# Side-chain swaps in a minibinder against a VapC family toxin

The target is a type II toxin-antitoxin system VapC family toxin from Halobacteria.

Target sequence: MNCLDSSYLIDYLEAHDGAKGWLESNEEQPLATTTVALYETYRGILWSGSSMTMDGVFETFNWAIVLPFDEAAAREAALIQRELRENGTPVGTPDVMIGAITRSVDSTVVTRDSDFDYIPNLSVENY

Starting binder sequence: MSELREEALEFLEELLEDYDDEDQLDDVAERILEFIDEEADDPEEAKNYFDYFQKVIQILHKQAKDDGDEEFAEFYTDLVIALQRERKKKKRQ

This is the structural model for those sequences.
């Protein structure tokens, strides 16, 4: 399953050709995003003074399964943080949470952010 | 690939007619994985069945959201998660 991170969501909303082309090539595959990626997207549109609304963002991605940060993801996030500490490769908490959700469901994160490459045992796809 | 998709869709439709309760999610996920184990001849075919089932459930999820049926939309989200996690458990053993 392909799990879209906040960088993808933002690029798609901005009509980025790479994000649109990726979706056109992958729409036959199972697609998801996370509540954390949505949170980061909502925060970005609220701070930017955009005319886009939170309801508009949610409706734009109504075709995707929205994965929650649940108890299994919380366990995975704790394991990821320990692994990153042991490797000396810190990653921002929202990206750890997105990676944890994605890893907890044995899936691929779709992103332009190279920080996900530091998360062990996580499949990463760029667009 | 259309014969594979038709058999899988028919199985899923019949299964979901009998099971629509959150208390039954693990049973539904287990039955889907058992169907895949019985029907697939190799690991690549098993992956194709699994990806198709996930895609069909995603379509059902979108239909439930379009209909304003939040209860079924949540059920389909939880089913997607249950399938992914149950498959992950089987890969370890």
């Amino acid at each position: 399953m392909n799990c879209l991170d906040s960088s993808y969501l933002i690029d798609y909303l901005e009509a980025h050709d790479g994000a649109k082309g990726w979706l056109e090539s992958n729409e036959e595959q199972p697609l998801a995003t996370t509540t954390v990626a949505l949170y980061e997207t909502y925060r970005g549109i609220l701070w930017s003074g955009s005319s886009m609304t939170m309801d508009g963002v949610f409706e734009t991605f109504n075709w995707a399964i929205v994965l929650p940060f649940d108890e299994a993801a919380a366990r995975e996030a704790a394991l990821i943080q320990r692994e990153l500490r042991e490797n000396g490769t810190p990653v921002g908490t929202p990206d750890v949470m997105i990676g944890a959700i994605t890893r907890s469901v044995d899936s691929t994160v779709v992103t332009r952010d190279s920080d996900f490459d530091y998360i062990p045992n996580l499949s990463v796809e760029n667009y | 690939m259309s014969e594979l998709r038709e058999e899988a869709l028919e199985f899923l439709e019949e299964l979901l007619e009998d099971y629509d309760d959150e208390d039954q999610l693990d049973d539904v996920a287990e039955r889907i994985l058992e169907f895949i184990d019985e029907e697939a001849d190799d690991p690549e075919e098993a992956k194709n069945y699994f990806d198709y089932f996930q895609k069909v459930i995603q379509i059902l999820h979108k239909q439930a959201k379009d209909d304003g049926d939040e209860e079924f939309a949540e059920f389909y989200t939880d089913l997607v998660i249950a399938l992914q996690r149950e498959r992950k458990k089987k890969k370890r053993q």

All structures and binding effects here are computed estimates that await experimental testing.

1. After Lys62→Asn + Arg85→His, the binder is predicted to bind more loosely. On binder helix 3, Asn62 stays against target Trp63 and adds a hydrogen bond to its backbone. On helix 4, Arg85 forms a salt bridge with target Asp70, hydrogen-bonds to Ser104 and lies against Val105. The shorter, mostly neutral histidine only grazes them, which probably explains the loss.

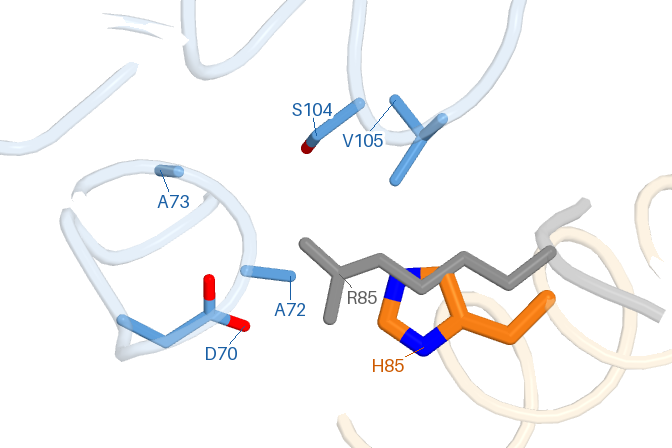
Arg85→His near target Asp70, Ser104 and Val105, with the old side chain gray, the new one orange and target residues blue. Here and below, any dashes link polar atoms that lie close in one sampled model; some don't hold up in repeat predictions, and the text doesn't count them.

2. The Gln84→Tyr + Arg85→Tyr + Lys88→His candidate is expected to bind much less well than the baseline, still the starting design. Tyr84 gains a hydrogen bond to the backbone of target Met1, but Tyr85 has no stable contact, and His88 lacks the lysine's salt bridge to target Glu76. Removing positive charges that face target acids is a plausible cause.

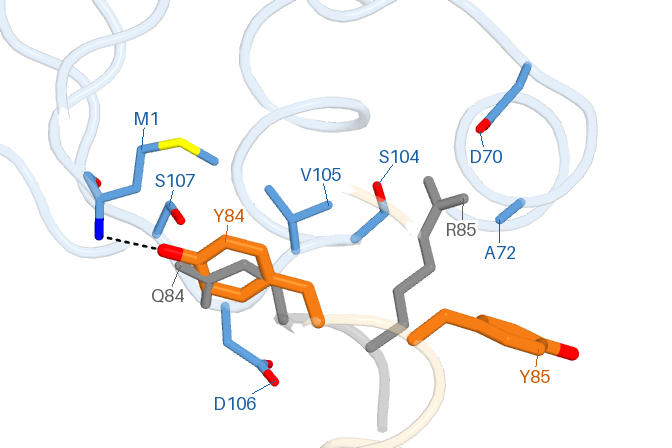
Gln84→Tyr + Arg85→Tyr with target Met1, Asp70, Ser104 and Val105.

3. Next to the baseline, Asp66→Asn + Gln84→Glu is predicted to bind worse. The contacts do not show why: binder residue 66 still just brushes target Asn62, and residue 84 still rests on target Met1 and Val105. The new glutamate may be unwelcome near target Asp106.

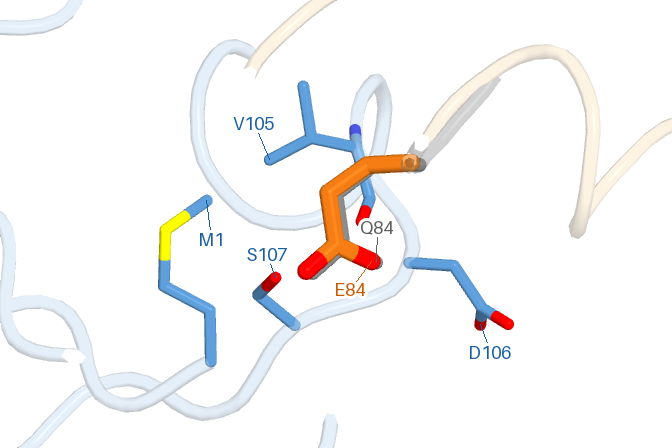
Gln84→Glu with target Met1, Val105 and Asp106.

4. With Arg5→Ile + Gln58→Thr, the binder's predicted hold stays about the same. Binder residue 5, on helix 1, makes no lasting contact either way. Thr58 lacks the glutamine's hydrogen bonds to the backbone of target Leu31 and Trp63, but sits against target Pro30 and Ile65, which may compensate. Neither swap is kept.

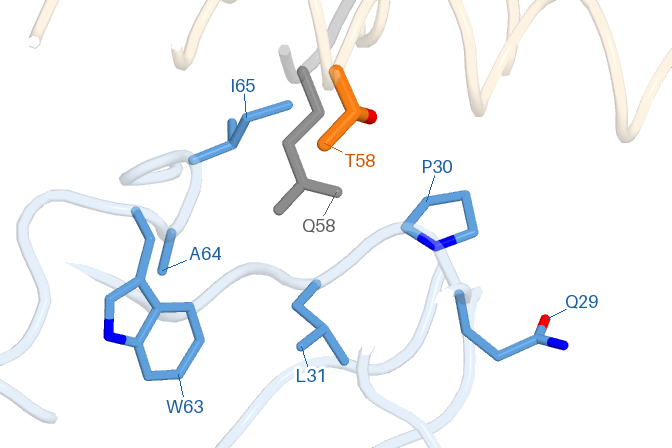
Gln58→Thr among target Pro30, Leu31, Trp63 and Ile65.

5. After Arg5→Gln + Lys55→Asp, modelled binding weakens. Binder residue 5 again stays clear of the target. Lys55 hydrogen-bonds to the backbone of target Glu27 and lies along Glu28, whereas Asp55 hardly reaches this loop. A short, negative side chain is probably a poor match for these acidic neighbours.

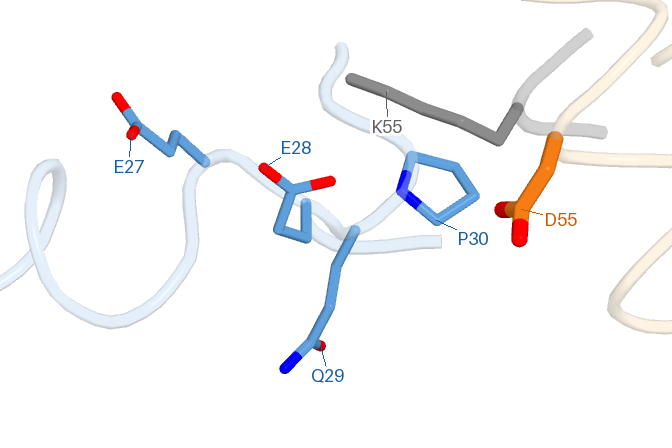
Lys55→Asp beside target Glu27, Glu28 and Pro30.

6. The Gln58→Glu + Arg85→Asn candidate is predicted to be far less able to bind. It has no reliable bound structure, so its contacts are unknown. Chemically, glutamate cannot donate hydrogen bonds as the binder's Gln58 can, and asparagine lacks the charge and reach that Arg85 offers target Asp70. Either could matter.

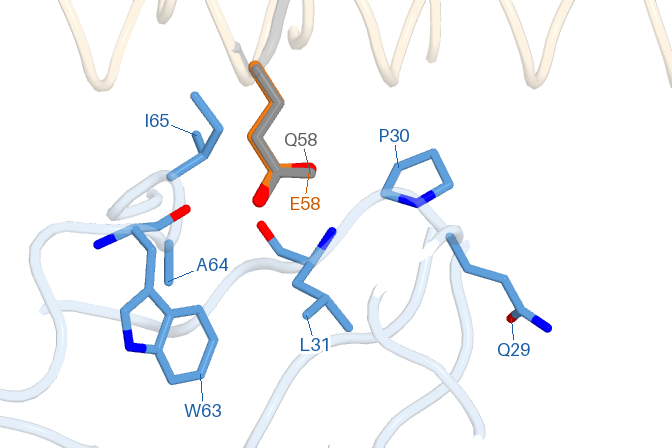
Gln58→Glu, laid onto the baseline's pose, with target Pro30, Leu31 and Trp63.

7. Against the baseline, Thr77→Gln + Arg87→Lys + Lys88→Leu is computed to bind far worse, and its placement on the target is also uncertain. In the baseline, these helix 4 residues respectively touch target Ile65, pair with target Asp106 and pair with target Glu76. The loss cannot be assigned to any one swap.

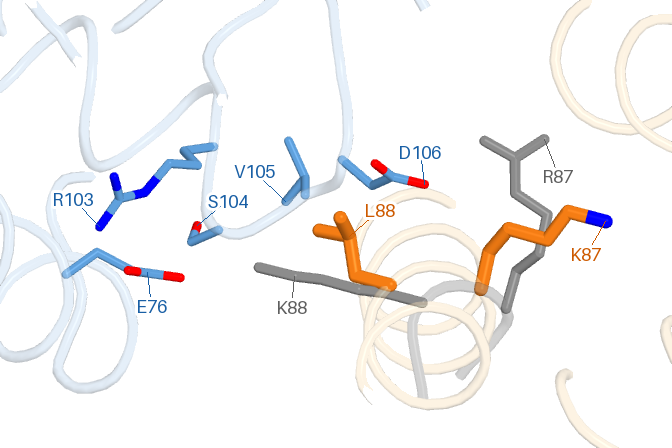
Arg87→Lys + Lys88→Leu, laid onto the baseline's pose, with target Glu76, Arg103 and Asp106.

8. With Arg5→Lys + Arg85→Ser, the predicted hold loosens sharply. The binder's Ser85 keeps none of the arginine's contacts with target Asp70, Ser104 and Val105. Since the swap at residue 5 preserves the charge and makes no stable contact, position 85 is the likelier cause.

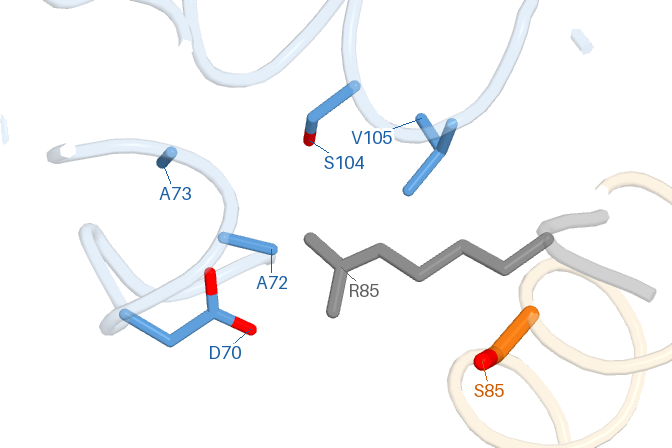
Arg85→Ser near target Asp70, Ser104 and Val105.

9. After Val80→Tyr + Arg85→Asn, the binder is expected to bind far more loosely, and no dependable bound arrangement emerges. The baseline's Val80 fits against target Met1 and Ile65, where tyrosine might be too bulky. Losing Arg85 could also suffice, so this says little about position 80 itself.

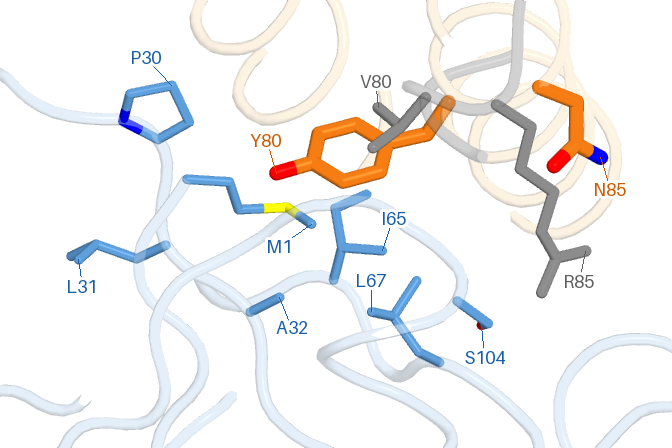
Val80→Tyr + Arg85→Asn with target Met1, Ile65, Leu67 and Ser104.

10. The Thr77→Trp + Gln84→Val candidate is predicted to be much less able to bind. Trp77 keeps target Ile65 and reaches Pro68, while Val84 keeps target Val105 but leaves Met1. Elsewhere, binder Ile81 loses target Leu67, and binder Gln58 loses its hydrogen bond to target Trp63. The large indole may shift how the helices sit.

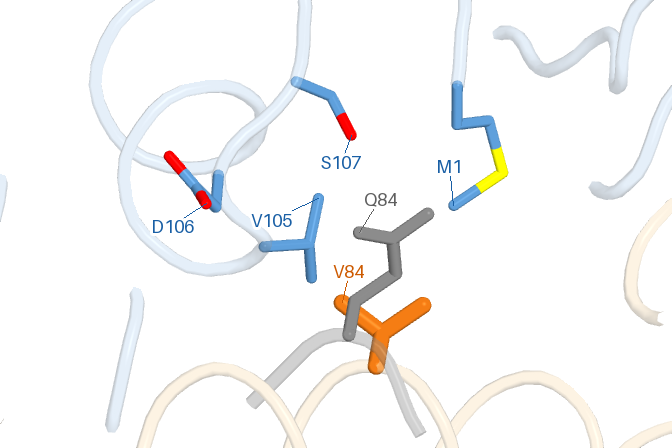
Gln84→Val with target Met1, Val105 and Asp106.

11. Next to the baseline, Lys65→Tyr + Gln84→Val is predicted to bind about equally well. The binder's Tyr65 still lies against target Phe58 and Asn62, and trades a hydrogen bond to the Asn62 backbone for one to target Glu59. Val84 touches target Val105 and Asp106. Its tolerance here points toward Trp77 as the previous candidate's problem. The baseline is unchanged.

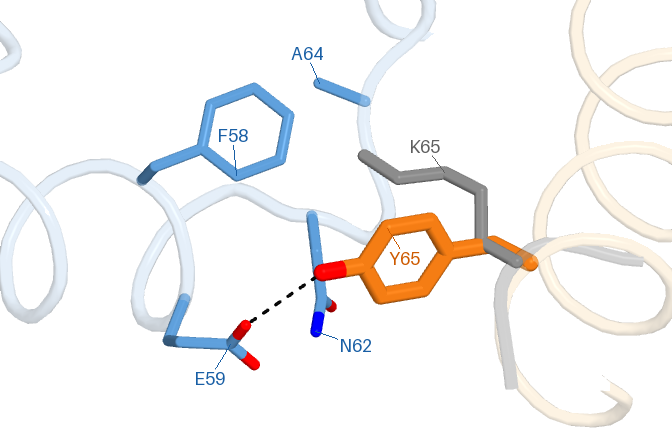
Lys65→Tyr with target Phe58, Glu59 and Asn62.

12. With Asp51→Ser + Arg85→Val, the computed hold loosens greatly. On helix 3, Ser51 settles against target Pro30, which the aspartate only skims. Val85, however, has no lasting contact, and binder Lys88 loses its salt bridge to target Glu76. Arg85 may help position the end of helix 4 as well as bind directly.

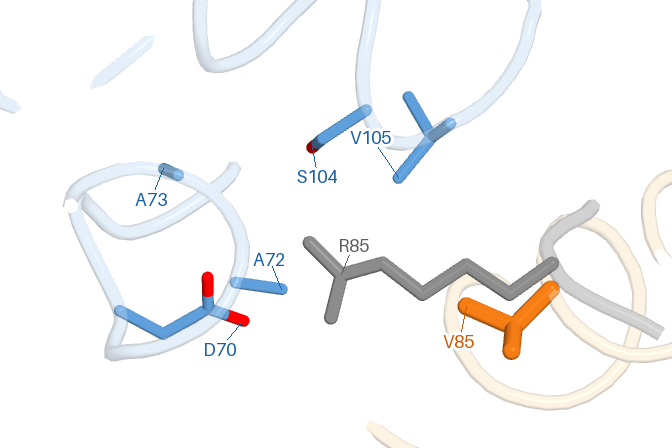
Arg85→Val near target Asp70, Ser104 and Val105.

13. After Gln54→Leu + His61→Tyr + Lys88→Leu, the binder is predicted to bind tighter. On helix 3, Leu54 offers target Pro30 a nonpolar partner, and Tyr61 covers target Ala64 as well as Ile65. Leu88 gives up the bonds to target Glu76 and Arg103 but stays against Asp106. Better nonpolar packing may be responsible, though no swap is tested alone. All three enter the baseline.

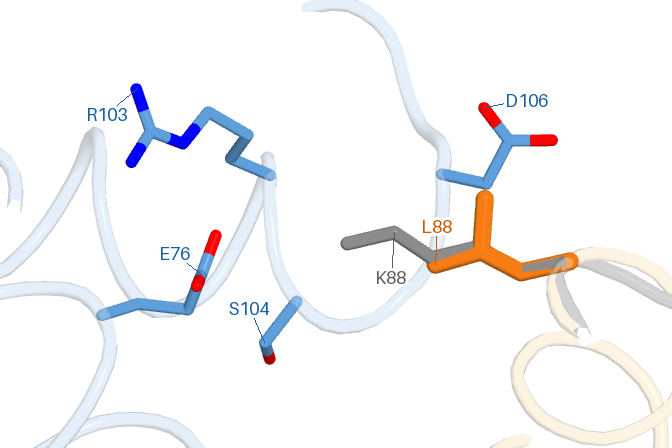
Lys88→Leu with target Glu76, Arg103 and Asp106.

14. The Asp51→Tyr + Lys55→Thr + Leu88→Trp candidate is expected to bind far less well than the new baseline. Tyr51 gains a hydrogen bond to the backbone of target Glu28, and Trp88 still meets target Asp106. Thr55 loses the bond to the backbone of target Glu27 and scarcely contacts the loop. As in candidate 5, losing the long lysine is a suspect, although the new rings may contribute.

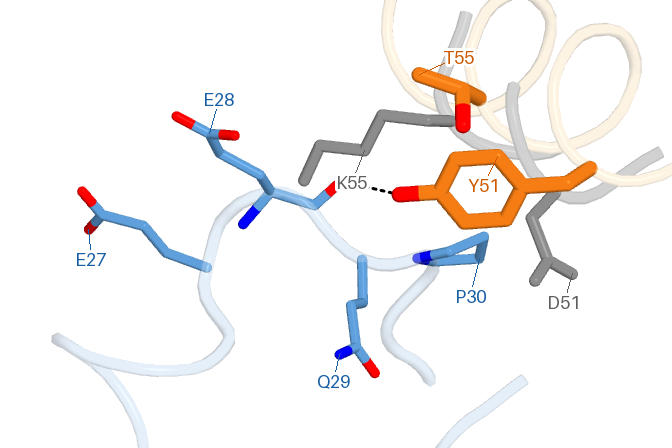
Asp51→Tyr + Lys55→Thr beside target Glu27, Glu28 and Pro30.

15. Against the baseline, Asp51→Leu + Lys65→Arg is predicted to bind better. Leu51 keeps the contact with target Pro30 while removing a negative charge near the acidic loop. The baseline's Lys65 only leans on target Phe58; arginine also hydrogen-bonds to its backbone, touches target Asn62 and forms a salt bridge with target Glu59. Both swaps plausibly help, and both are carried forward.

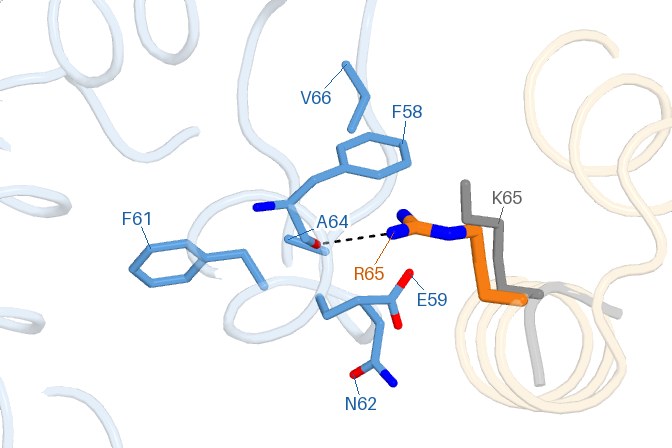
Lys65→Arg with target Phe58, Glu59 and Asn62.

16. With Ala82→Ile + Gln84→Ala, the predicted hold tightens. The contacts do not account for this. Binder residue 82 has no stable target contact before or after, and Ala84 retains only its packing against target Val105, giving up Met1 and the hydrogen bonds to Val105 and Ser107. Alanine may stabilize helix 4, but that is conjecture. The pair joins the baseline.

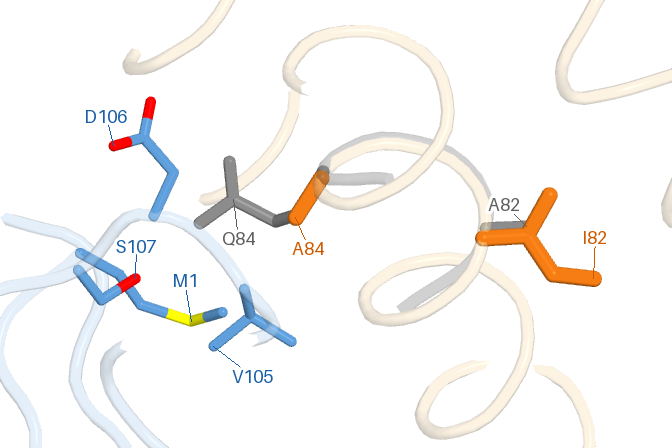
Ala82→Ile + Gln84→Ala with target Met1, Val105 and Ser107.

17. After Val56→Ala + Leu88→Lys, the binder is expected to bind about as before. Binder residue 56 does not engage the target in either form. Lys88 restores the salt bridge to target Glu76 and the hydrogen bond to the Arg103 backbone, yet brings no net gain. The cost of stripping water from the charges may offset these bonds. Neither swap is adopted.

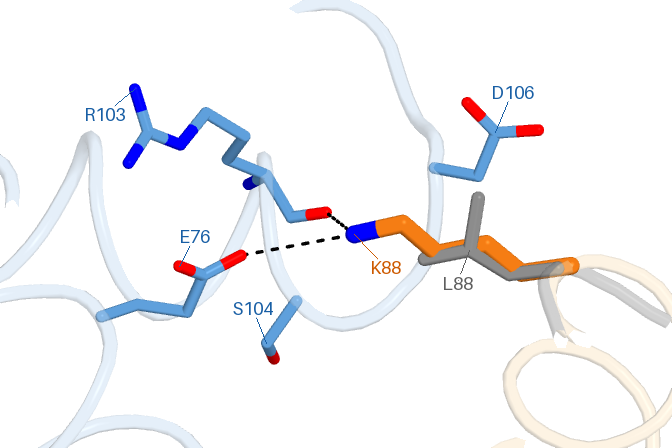
Leu88→Lys with target Glu76, Arg103 and Asp106.

18. The Lys62→Pro + Arg65→Met candidate is predicted to be far less able to bind. Pro62 makes only glancing contact with target Trp63, and Met65 loses the arginine's hold on target Phe58, Glu59 and Asn62. Binder Tyr61 and Asp66 also lose contacts, consistent with proline distorting helix 3, though the two swaps cannot be separated.

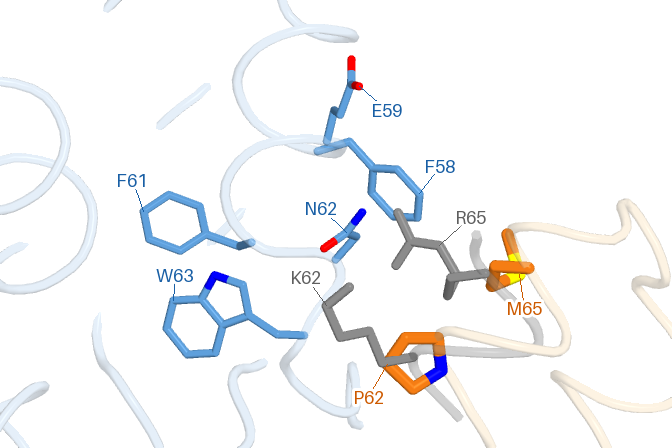
Lys62→Pro + Arg65→Met with target Phe58, Glu59, Asn62 and Trp63.

The best design is candidate 16, which carries Asp51→Leu + Gln54→Leu + His61→Tyr + Lys65→Arg + Ala82→Ile + Gln84→Ala + Lys88→Leu. It is predicted to bind far better than the start, with a confidently modelled interface.

Final binder sequence: MSELREEALEFLEELLEDYDDEDQLDDVAERILEFIDEEADDPEEAKNYFLYFLKVIQILYKQARDDGDEEFAEFYTDLVIILARERLKKKRQ

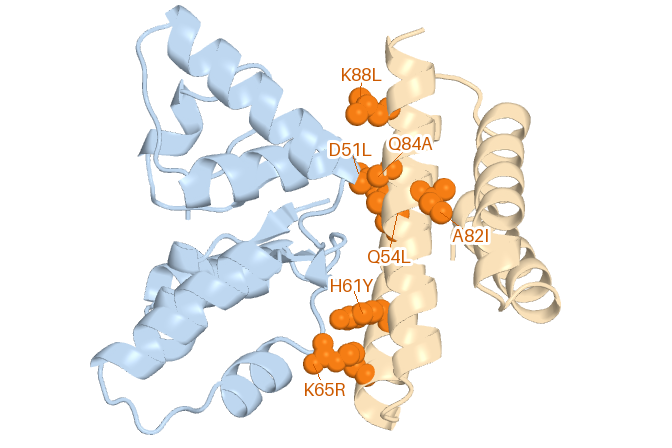
The final complex, with the target pale blue, the binder pale orange and side chains that differ from the start as orange spheres.

For this target, the predictions favor nonpolar packing flanked by long, positive side chains, presented on binder helices 3 and 4. The clearest preference is for binder Arg85, which reaches target Asp70 and Ser104: every candidate that replaces it is predicted to bind worse. The predictions also favor binder Lys55 at the acidic loop around target Glu27, and binder Arg65 beside target Phe58 and Glu59.

Between these charges, the favored design sets Leu51 and Leu54 against target Pro30, gathers Tyr61, Thr77 and Val80 around target Ile65, and rests Ile81 on target Leu67 and Pro68. Binder Gln58 bonds to the target backbone, though threonine appears tolerable. A small side chain suffices at binder position 84, and either leucine or lysine serves at 88, near the salt bridge from binder Lys91 to target Asp106.

The predictions argue against shortening binder residues 55 or 85, placing new acids at 55, 58 or 84, putting bulky rings at 77 or 80, and introducing proline into helix 3. Because every candidate combines swaps, these preferences for individual positions remain inferences.